Student: The target is a halobacterial output domain-containing protein, or possibly one domain of it: MDQFCSIPANPEITESLSPIEFDGETDSFQATYDNTRDSTSLAIVSVVATALDRAPRSLTPLQSVIETDALDKLATESATGFGTCDNISFEYEGFTITVTSEDVIEANPIEGA

The starting binder is an antibody Fv: VH: QVQLVQSGAEVKKPGASVKVSCKASGYTFKVRTIHWVRQAPGQGLEWMGYIISVLPKPEYNQKFKDRVTMTRDTSTSTVYMELSSLRSEDTAVYYCARIESYLDDLSYWGQGTLVTVSS VL: DVVMTQSPLSLPVTLGQPASISCRSSQSLVDDDGDTYLHWFQQRPGQSPRRLIYKASNRDSGVPDRFSGSGSGTDFTLKISRVEAEDVGVYYCSQSLEYPITFGGGTKVEIK

In silico complex, binder last:
């Protein structure tokens, strides 16, 4: 059992997403992206599709869980000091998704999901 | 080299349950799906469902959803399929397999586990 | 459920001669991106199934080039250009576009 692996991002979905890093100690997935080149919504979908070993078309639509235009705007504006929260978090496809002001996406399994 | 190694043959009575194990090696267990497929004697293949190891939340063929439970143990890189309320028509070889994957184009199958249900 | 229909059910073949197996799906197996979710499996006597062809026409690693897949939409063909003794077994088509994953009924290839 590998405790750590790096999975190449799918270039058909995103331009800037780093390889997705899996940490077997925490069961978490992490990647970085450039929010001026990729929407945060597409970067999140790419990370989750990788984590679930499923094509993006088979996932629950992200917009059914969160307002994707608002998410993208908040993620872009967090680096300018707009808003008071450094991280954006929500639940999607059995993960807690966290987007940081440093353009990091984390996906952590929800316990008991 | 990827391997899926299954538990040994089982003989059960109607109404009992069986739990078949499938131990994976040669890849990152937690980031890949494992499917279960069965084959009754002299018959074709029937998909039962799958589980992704990072989320122990399976997807079942609706035919079996009331009787099948798929789980995993990440510490041993092992998935399990339990089928309850066994009937004689559940006599089959049960395979764990990777039929398809989004992340790569690899396919591999366990050796199969014969489960015989007889009175 | 997507119904997969194979023909013939039994295919006796002379060594060195071609064999052709047909598979038809009850609906198109092409997704929005143009990929075709039709696969071919071989099961030799007493063995687990083995995938030969994925996404209609792609040979798996280690599969001899005498095996080829073709077809589109709902009609698919697996061809063996020259049957060898090791090709005896049952061949299944399968679709994975929609759950539940479904298989054809199988085609038994025998040497006559």
């Amino acid at each position: 059992m590998d405790q750590f692996c790096s999975i190449p991002a799918n270039p058909e979905i995103t331009e800037s997403l780093s390889p997705i890093e899996f940490d077997g100690e925490t069961d978490s997935f992490q990647a970085t992206y450039d929010n001026t080149r990729d929407s945060t919504s597409l970067a999140i979908v790419s990370v989750v599709a990788t984590a679930l070993d499923r094509a993006p078309r088979s996932l629950t639509p992200l917009q059914s869980v969160i307002e994707t235009d608002a998410l993208d705007k908040l993620a872009t504006e967090s680096a300018t000091g707009f808003g008071t929260c450094d991280n954006i978090s929500f639940e999607y496809e059995g993960f807690t998704i966290t987007v940081t002001s440093e353009d990091v996406i984390e996906a952590n399994p929800i316990e008991g999901a | 080299q990827v391997q899926l190694v299954q538990s040994g043959a089982e003989v059960k009575k109607p109404g009992a349950s069986v739990k078949v194990s499938c131990k994976a090696s040669g890849y990152t267990f937690k980031v890949r799906t494992i499917h279960w497929v069965r084959q009754a004697p002299g018959q074709g293949l029937e998909w039962m469902g799958y589980i992704i190891s990072v989320l122990p939340k399976p997807e079942y063929n609706q035919k079996f959803k009331d009787r099948v439970t798929m789980t995993r143990d990440t510490s041993t890189s092992t998935v399990y399929m339990e089928l309850s309320s066994l009937r004689s028509e559940d006599t089959a070889v049960y395979y764990c397999a990777r039929i398809e994957s989004y992340l790569d184009d690899l396919s591999y199958w366990g050796q199969g586990t014969l489960v015989t249900v007889s009175s | 459920d997507v119904v997969m229909t194979q023909s013939p059910l039994s295919l006796p073949v002379t060594l060195g001669q071609p064999a052709s197996i047909s598979c038809r799906s009850s609906q198109s197996l092409v997704d929005d991106d143009g990929d075709t979710y039709l696969h071919w499996f071989q099961q030799r006597p007493g063995q687990s199934p083995r995938r030969l062809i994925y996404k209609a026409s792609n040979r798996d690693s280690g599969v001899p080039d005498r095996f080829s897949g073709s077809g589109s939409g709902t009609d698919f063909t697996l061809k063996i250009s020259r049957v060898e003794a090791e090709d005896v077994g049952v061949y299944y088509c399968s679709q994975s576009l929609e759950y539940p994953i479904t298989f054809g009924g199988g085609t038994k290839v025998e040497i006559k």

Where do they meet?

Tutor: Heavy CDR1 and CDR2 cover a hydrophobic patch that includes target I7, F22, F29, L52 and F95. Heavy CDR1 and CDR3 converge on target D53, while heavy Y50 meets target R54 and light Y37 meets target R57. Binder residues are marked heavy or light and numbered sequentially along each chain; unmarked residues are the target's. All structures and outcomes here are predictions from models, untested by experiment.

Student: The first round combines heavy Y27F, heavy I52V, heavy S101M and light Y37I. In order, the old residues graze D2, rest against L52, hydrogen-bond to D53 and hydrogen-bond to R57. What happens?

Tutor: A large predicted loss, so the starting sequence remains the working design. No reliable complex emerges. Removing two hydrogen-bonding hydroxyls may matter, but the swaps cannot be judged separately.

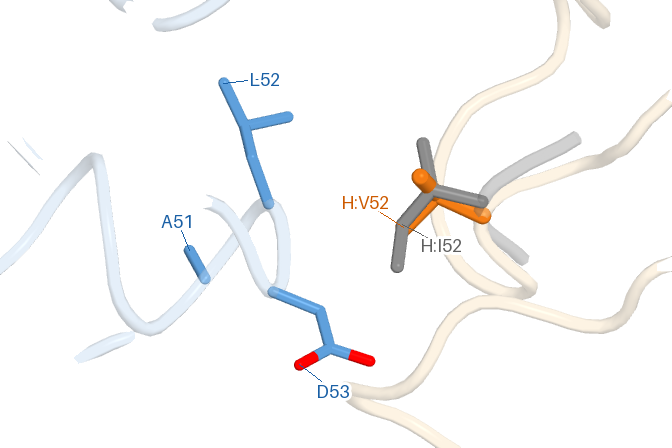
Heavy I52V, with the old side chain gray, the new one orange, and target A51, L52 and D53 blue. Here and below, any dashes link polar atoms that lie close in one sampled model; the text follows the consensus of the predictions, so the two can differ.

Student: What about heavy R98N with heavy L103V? The arginine brushes D53; the leucine touches T50 and D53, with a backbone hydrogen bond to the latter.

Tutor: The pair is predicted to be harmful. Valine keeps those contacts and adds I7, but heavy T28 loses D2, and heavy K30 stops packing against D27. The cost may lie in a shift of heavy CDR1.

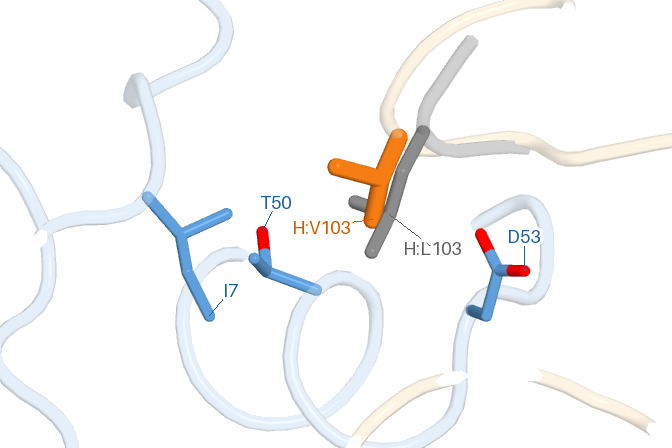
Heavy L103V beside target I7, T50 and D53.

Student: Heavy L106F changes a CDR3 residue with no lasting target contact. Does it matter?

Tutor: The predicted effect is negative. Phenylalanine makes no lasting contact either, yet the same heavy CDR1 contacts disappear. Perhaps its bulk alters how the loops sit.

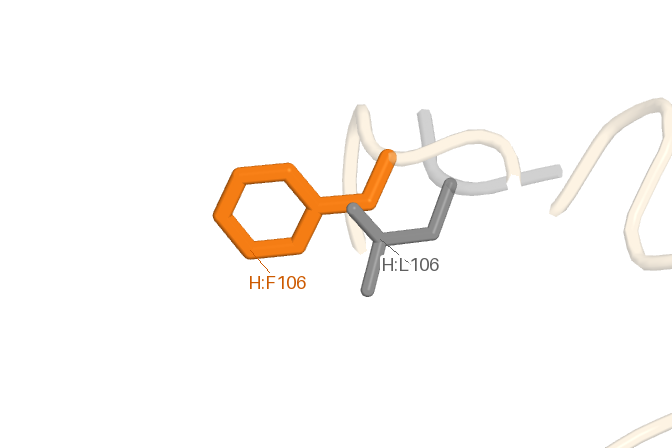
Heavy L106F, with no target residue near enough to draw.

Student: Next come heavy R32P and heavy S101N. The arginine skims D53, and the serine hydrogen-bonds to it.

Tutor: Together they are predicted to be very harmful, leaving no dependable placement on the target. Proline could distort heavy CDR1, or asparagine could fit poorly beside D53.

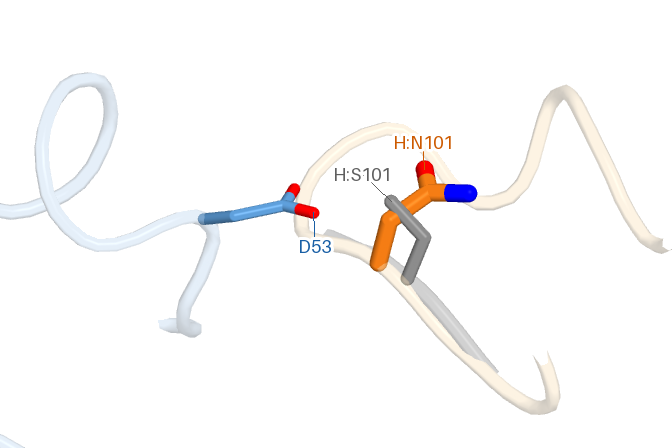
Heavy S101N beside target D53.

Student: And heavy R32A, heavy S101A, heavy L103D and light Y37M? The old heavy residues all lie by D53, the leucine also touches T50, and the tyrosine bonds to R57.

Tutor: The predicted loss is large, with no trustworthy structure to inspect. Removing a hydrogen-bond donor while putting a negative charge near D53 is one plausible cause.

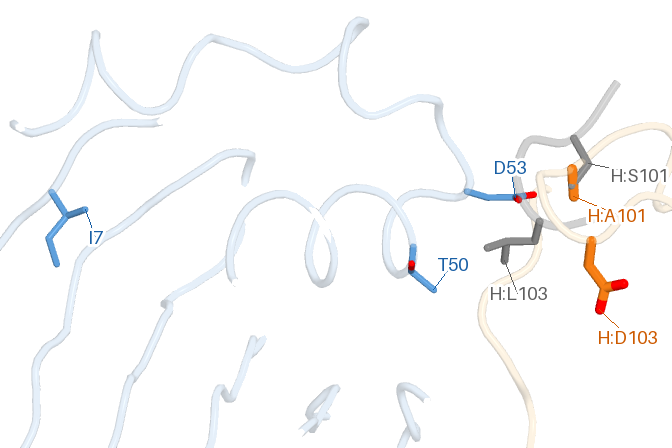
Heavy L103D and heavy S101A with target I7, T50 and D53.

Student: How do heavy V31L and heavy Y102P fare? The valine nestles against I7, F22 and F29. The tyrosine lies along A49 and D53 through P56, hydrogen-bonding to N10 and, through its backbone, D53.

Tutor: Their predicted effect is strongly negative, and the binding arrangement becomes uncertain. Leucine might crowd the hydrophobic patch, or proline might reshape heavy CDR3; this round cannot say which.

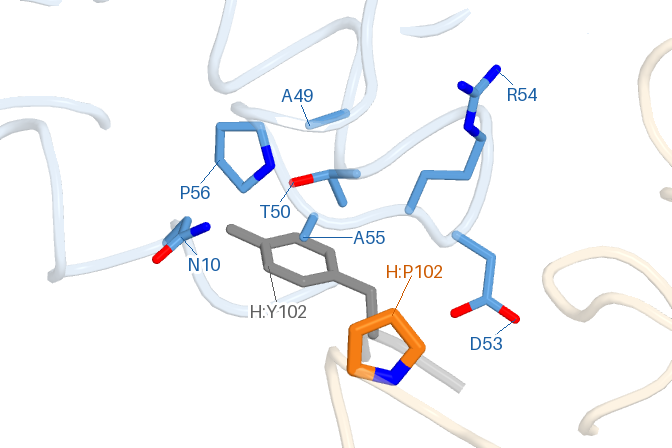
Heavy Y102P with target N10, A49, T50 and D53 through P56.

Student: Heavy Y50E comes alone. That CDR2 tyrosine leans on R54 and hydrogen-bonds to it.

Tutor: It is predicted to be harmful. Glutamate forms a salt bridge with R54, but the ring's packing goes, as do the heavy S101 bond to D53 and the heavy T28 contacts with D2. Pairing charges apparently fails to repay those losses.

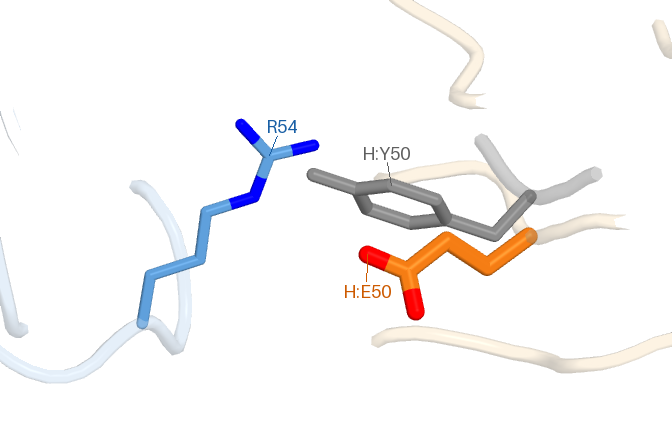
Heavy Y50E beside target R54.

Student: Now take heavy Y50H, heavy V54L, heavy Y102E and light Y37D. The old residues meet R54, F29, the stretch around D53, and R57, respectively.

Tutor: This set brings a large predicted loss and no credible complex. Glutamate near D53 might be repelled, though any of the swaps could contribute.

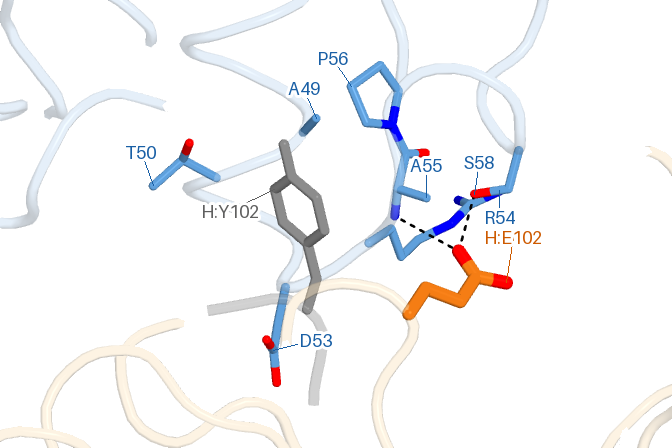
Heavy Y102E with target A49, T50, D53 through P56, and S58.

Student: What of heavy R32H, heavy L55R, heavy D105S and light L97E? Heavy L55 sits among L52, G94, F95 and P109. Heavy R32 grazes D53, light L97 grazes R57, and heavy D105 has no regular partner.

Tutor: They are predicted to be very harmful, and the new contacts cannot be read reliably. A charged arginine in that largely nonpolar spot is a reasonable suspect.

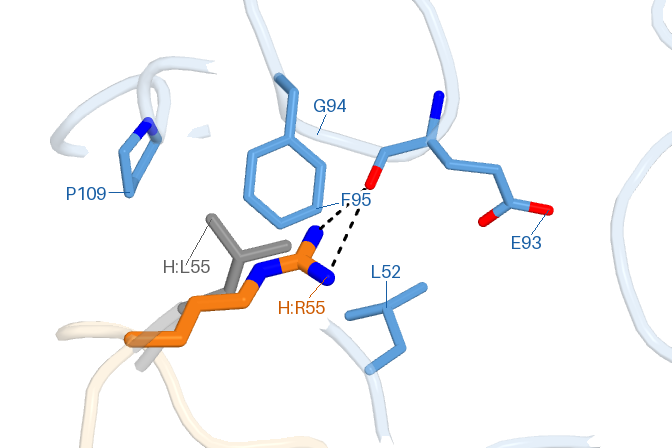
Heavy L55R among target L52, E93, G94, F95 and P109.

Student: Then there is heavy T33N, in CDR1. The threonine touches D53 and hydrogen-bonds to it through both side chain and backbone.

Tutor: That is a large predicted gain, and it becomes the working design. Asparagine keeps the packing and backbone bond, while its amide bonds to the target backbone at L52 and D53. Its longer reach probably anchors this segment better. Elsewhere, heavy Y102 and heavy L103 gain packing against N10, while heavy T28 and heavy K30 lose hydrogen bonds to D2 and G24.

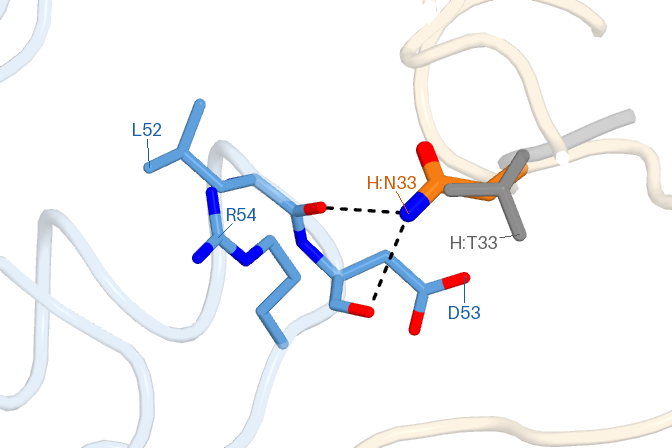
Heavy T33N with target L52, D53 and R54.

Student: On that background come heavy V54K, heavy Y102L, light D35F and light Y37K. In turn, the old residues touch F29, cover N10 and the D53 stretch, sit near the like-charged E12, and lean on R57.

Tutor: The predicted effect is strongly negative, with no convincing arrangement of the partners. Lysine seems ill-suited beside either hydrophobic F29 or positive R57, but neither swap is isolated.

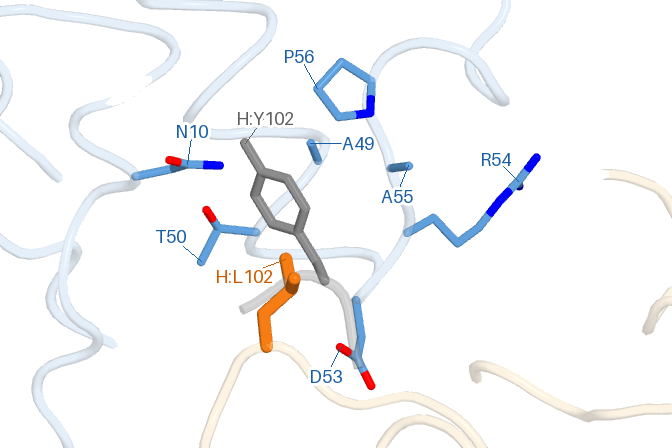
Heavy Y102L, overlaid on the earlier design's pose, with target N10, A49, T50 and D53 through P56.

Student: What about heavy Y27F with heavy V31Y? The tyrosine has no persistent contact, and the valine now meets C5, I7, F22 and F29.

Tutor: A large predicted loss follows. Heavy F27 stays uninvolved, and heavy Y31 retains only I7. The ring is probably too big for the valine's niche, and a new salt bridge from heavy R98 to D53 does not rescue the pair.

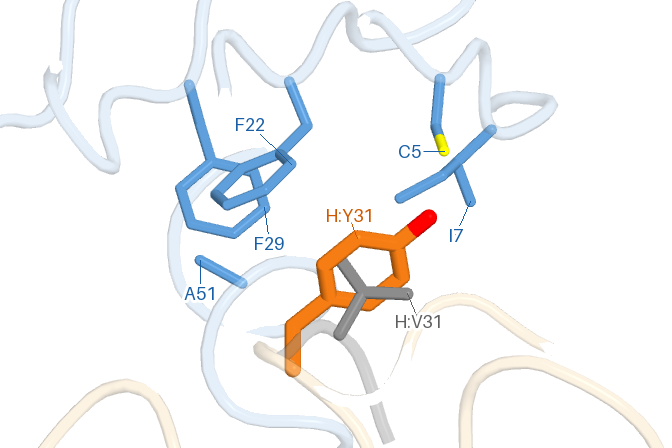
Heavy V31Y with target C5, I7, F22, F29 and A51.

Student: And heavy V54I by itself? That CDR2 valine rests on F29.

Tutor: It is predicted to be harmless but no real improvement, so it is not kept. Isoleucine also reaches F22, D27 and P109, while light D31 loses its packing against R57. Broader contact need not mean a better design.

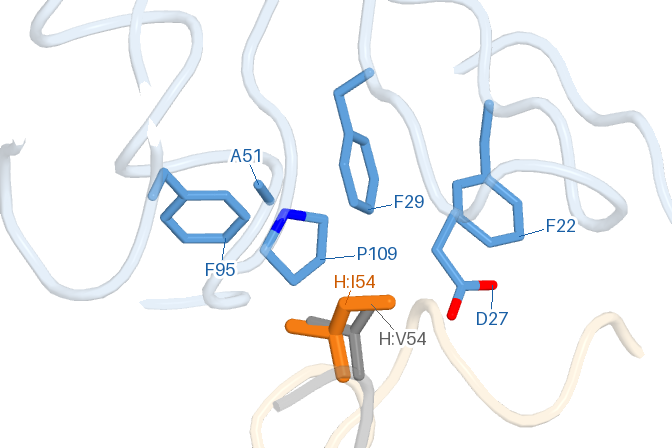
Heavy V54I among target F22, D27, F29, A51, F95 and P109.

Student: The next round combines heavy S53P, heavy V54I, heavy Y102P and light I101W. Heavy V54 touches F29, heavy Y102 spans N10 and the D53 stretch, and the other two lack stable target contacts.

Tutor: The combination is predicted to be helpful, and all four enter the working design. Heavy I54 again spreads across the patch, but the prolines and tryptophan hold no steady contact, so contacts alone do not explain the gain. The prolines may stiffen their loops favorably. Evidently heavy Y102P is tolerated here, so its earlier loss may reflect heavy V31L or the different background.

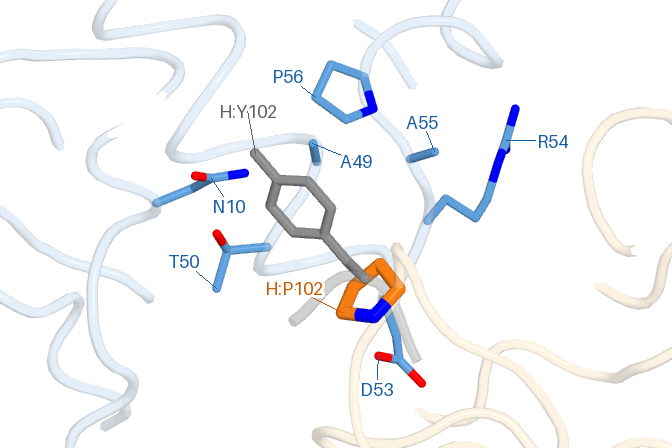
Heavy Y102P alongside target N10, A49, T50 and D53 through P56.

Student: How about heavy D105S and light Y37L? The aspartate has no regular target partner, and the tyrosine lies against R57.

Tutor: The predicted effect is about neutral, and the working design stays. Serine remains uninvolved and leucine only brushes R57, suggesting that the ring is dispensable in this setting.

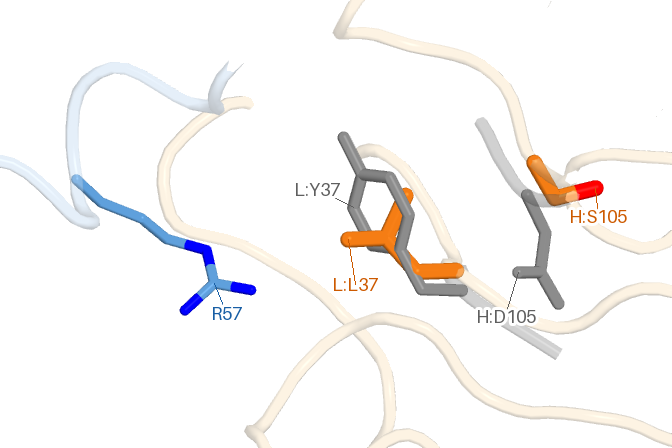
Light Y37L and heavy D105S with target R57.

Student: Heavy T28N replaces a CDR1 threonine touching C5 and F22. What follows?

Tutor: A predicted loss. Asparagine keeps both contacts, packs against D2 and hydrogen-bonds to its backbone, so the contacts offer no explanation.

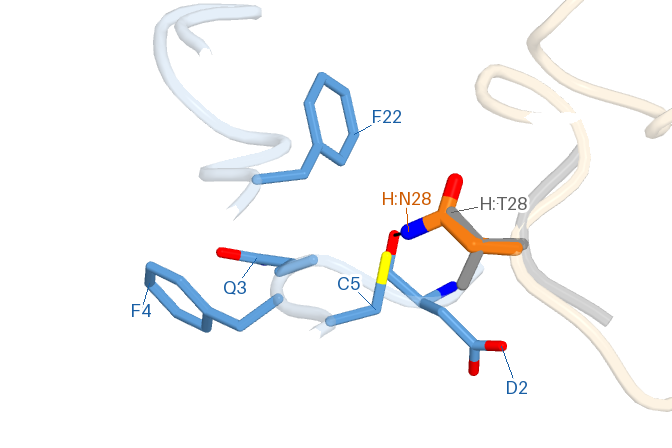
Heavy T28N with target D2, Q3, F4, C5 and F22.

Student: And heavy R32H with heavy P58A? The arginine just skims I7 and D53, while the proline makes no lasting contact.

Tutor: The predicted effect is positive, and both swaps are kept. Histidine packs against D53 and hydrogen-bonds to it, while alanine has no stable partner. The compact ring may suit that spot, though alanine could also help by relaxing heavy CDR2. Heavy R32H appeared earlier in a losing set, so its company seems to matter.

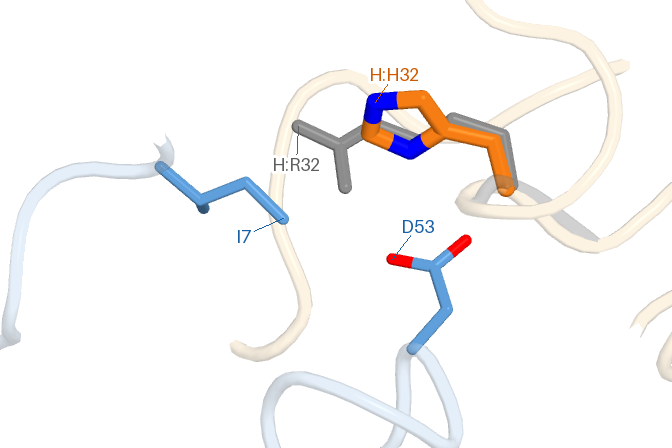
Heavy R32H beside target I7 and D53.

Student: Which design is best overall?

Tutor: This working design, a large predicted gain over the start, with a confidently modelled interface. It carries heavy R32H, T33N, S53P, V54I, P58A and Y102P, plus light I101W: VH: QVQLVQSGAEVKKPGASVKVSCKASGYTFKVHNIHWVRQAPGQGLEWMGYIIPILPKAEYNQKFKDRVTMTRDTSTSTVYMELSSLRSEDTAVYYCARIESPLDDLSYWGQGTLVTVSS VL: DVVMTQSPLSLPVTLGQPASISCRSSQSLVDDDGDTYLHWFQQRPGQSPRRLIYKASNRDSGVPDRFSGSGSGTDFTLKISRVEAEDVGVYYCSQSLEYPWTFGGGTKVEIK

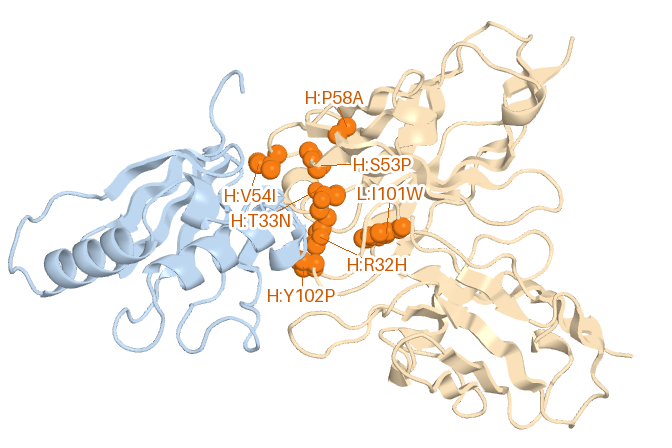
The whole final complex, with the target pale blue, the binder pale orange and the changed side chains as orange spheres.

Student: So what does this target want from a binder?

Tutor: The predictions favor compact hydrogen-bonding side chains around D53. Heavy N33, which reaches the target backbone, has the clearest support; heavy H32 has support only as part of a pair. On the hydrophobic patch they favor aliphatic residues: a small valine at heavy 31, isoleucine at heavy 52, valine or isoleucine at heavy 54, and leucine at heavy 55.

Around that core, they favor keeping heavy T28 by C5 and F22, and heavy Y50 against R54. Heavy K30 pairs with D27 and light D31 with R57, though no round varies either. The tyrosines at heavy 102 and light 37 appear replaceable in a suitable background.

They argue against glutamate at heavy 50, asparagine at heavy 28 and phenylalanine at heavy 106. More tentatively, since those swaps come in groups, they discourage extra bulk at heavy 31, positive charges on the hydrophobic patch and acidic side chains near D53.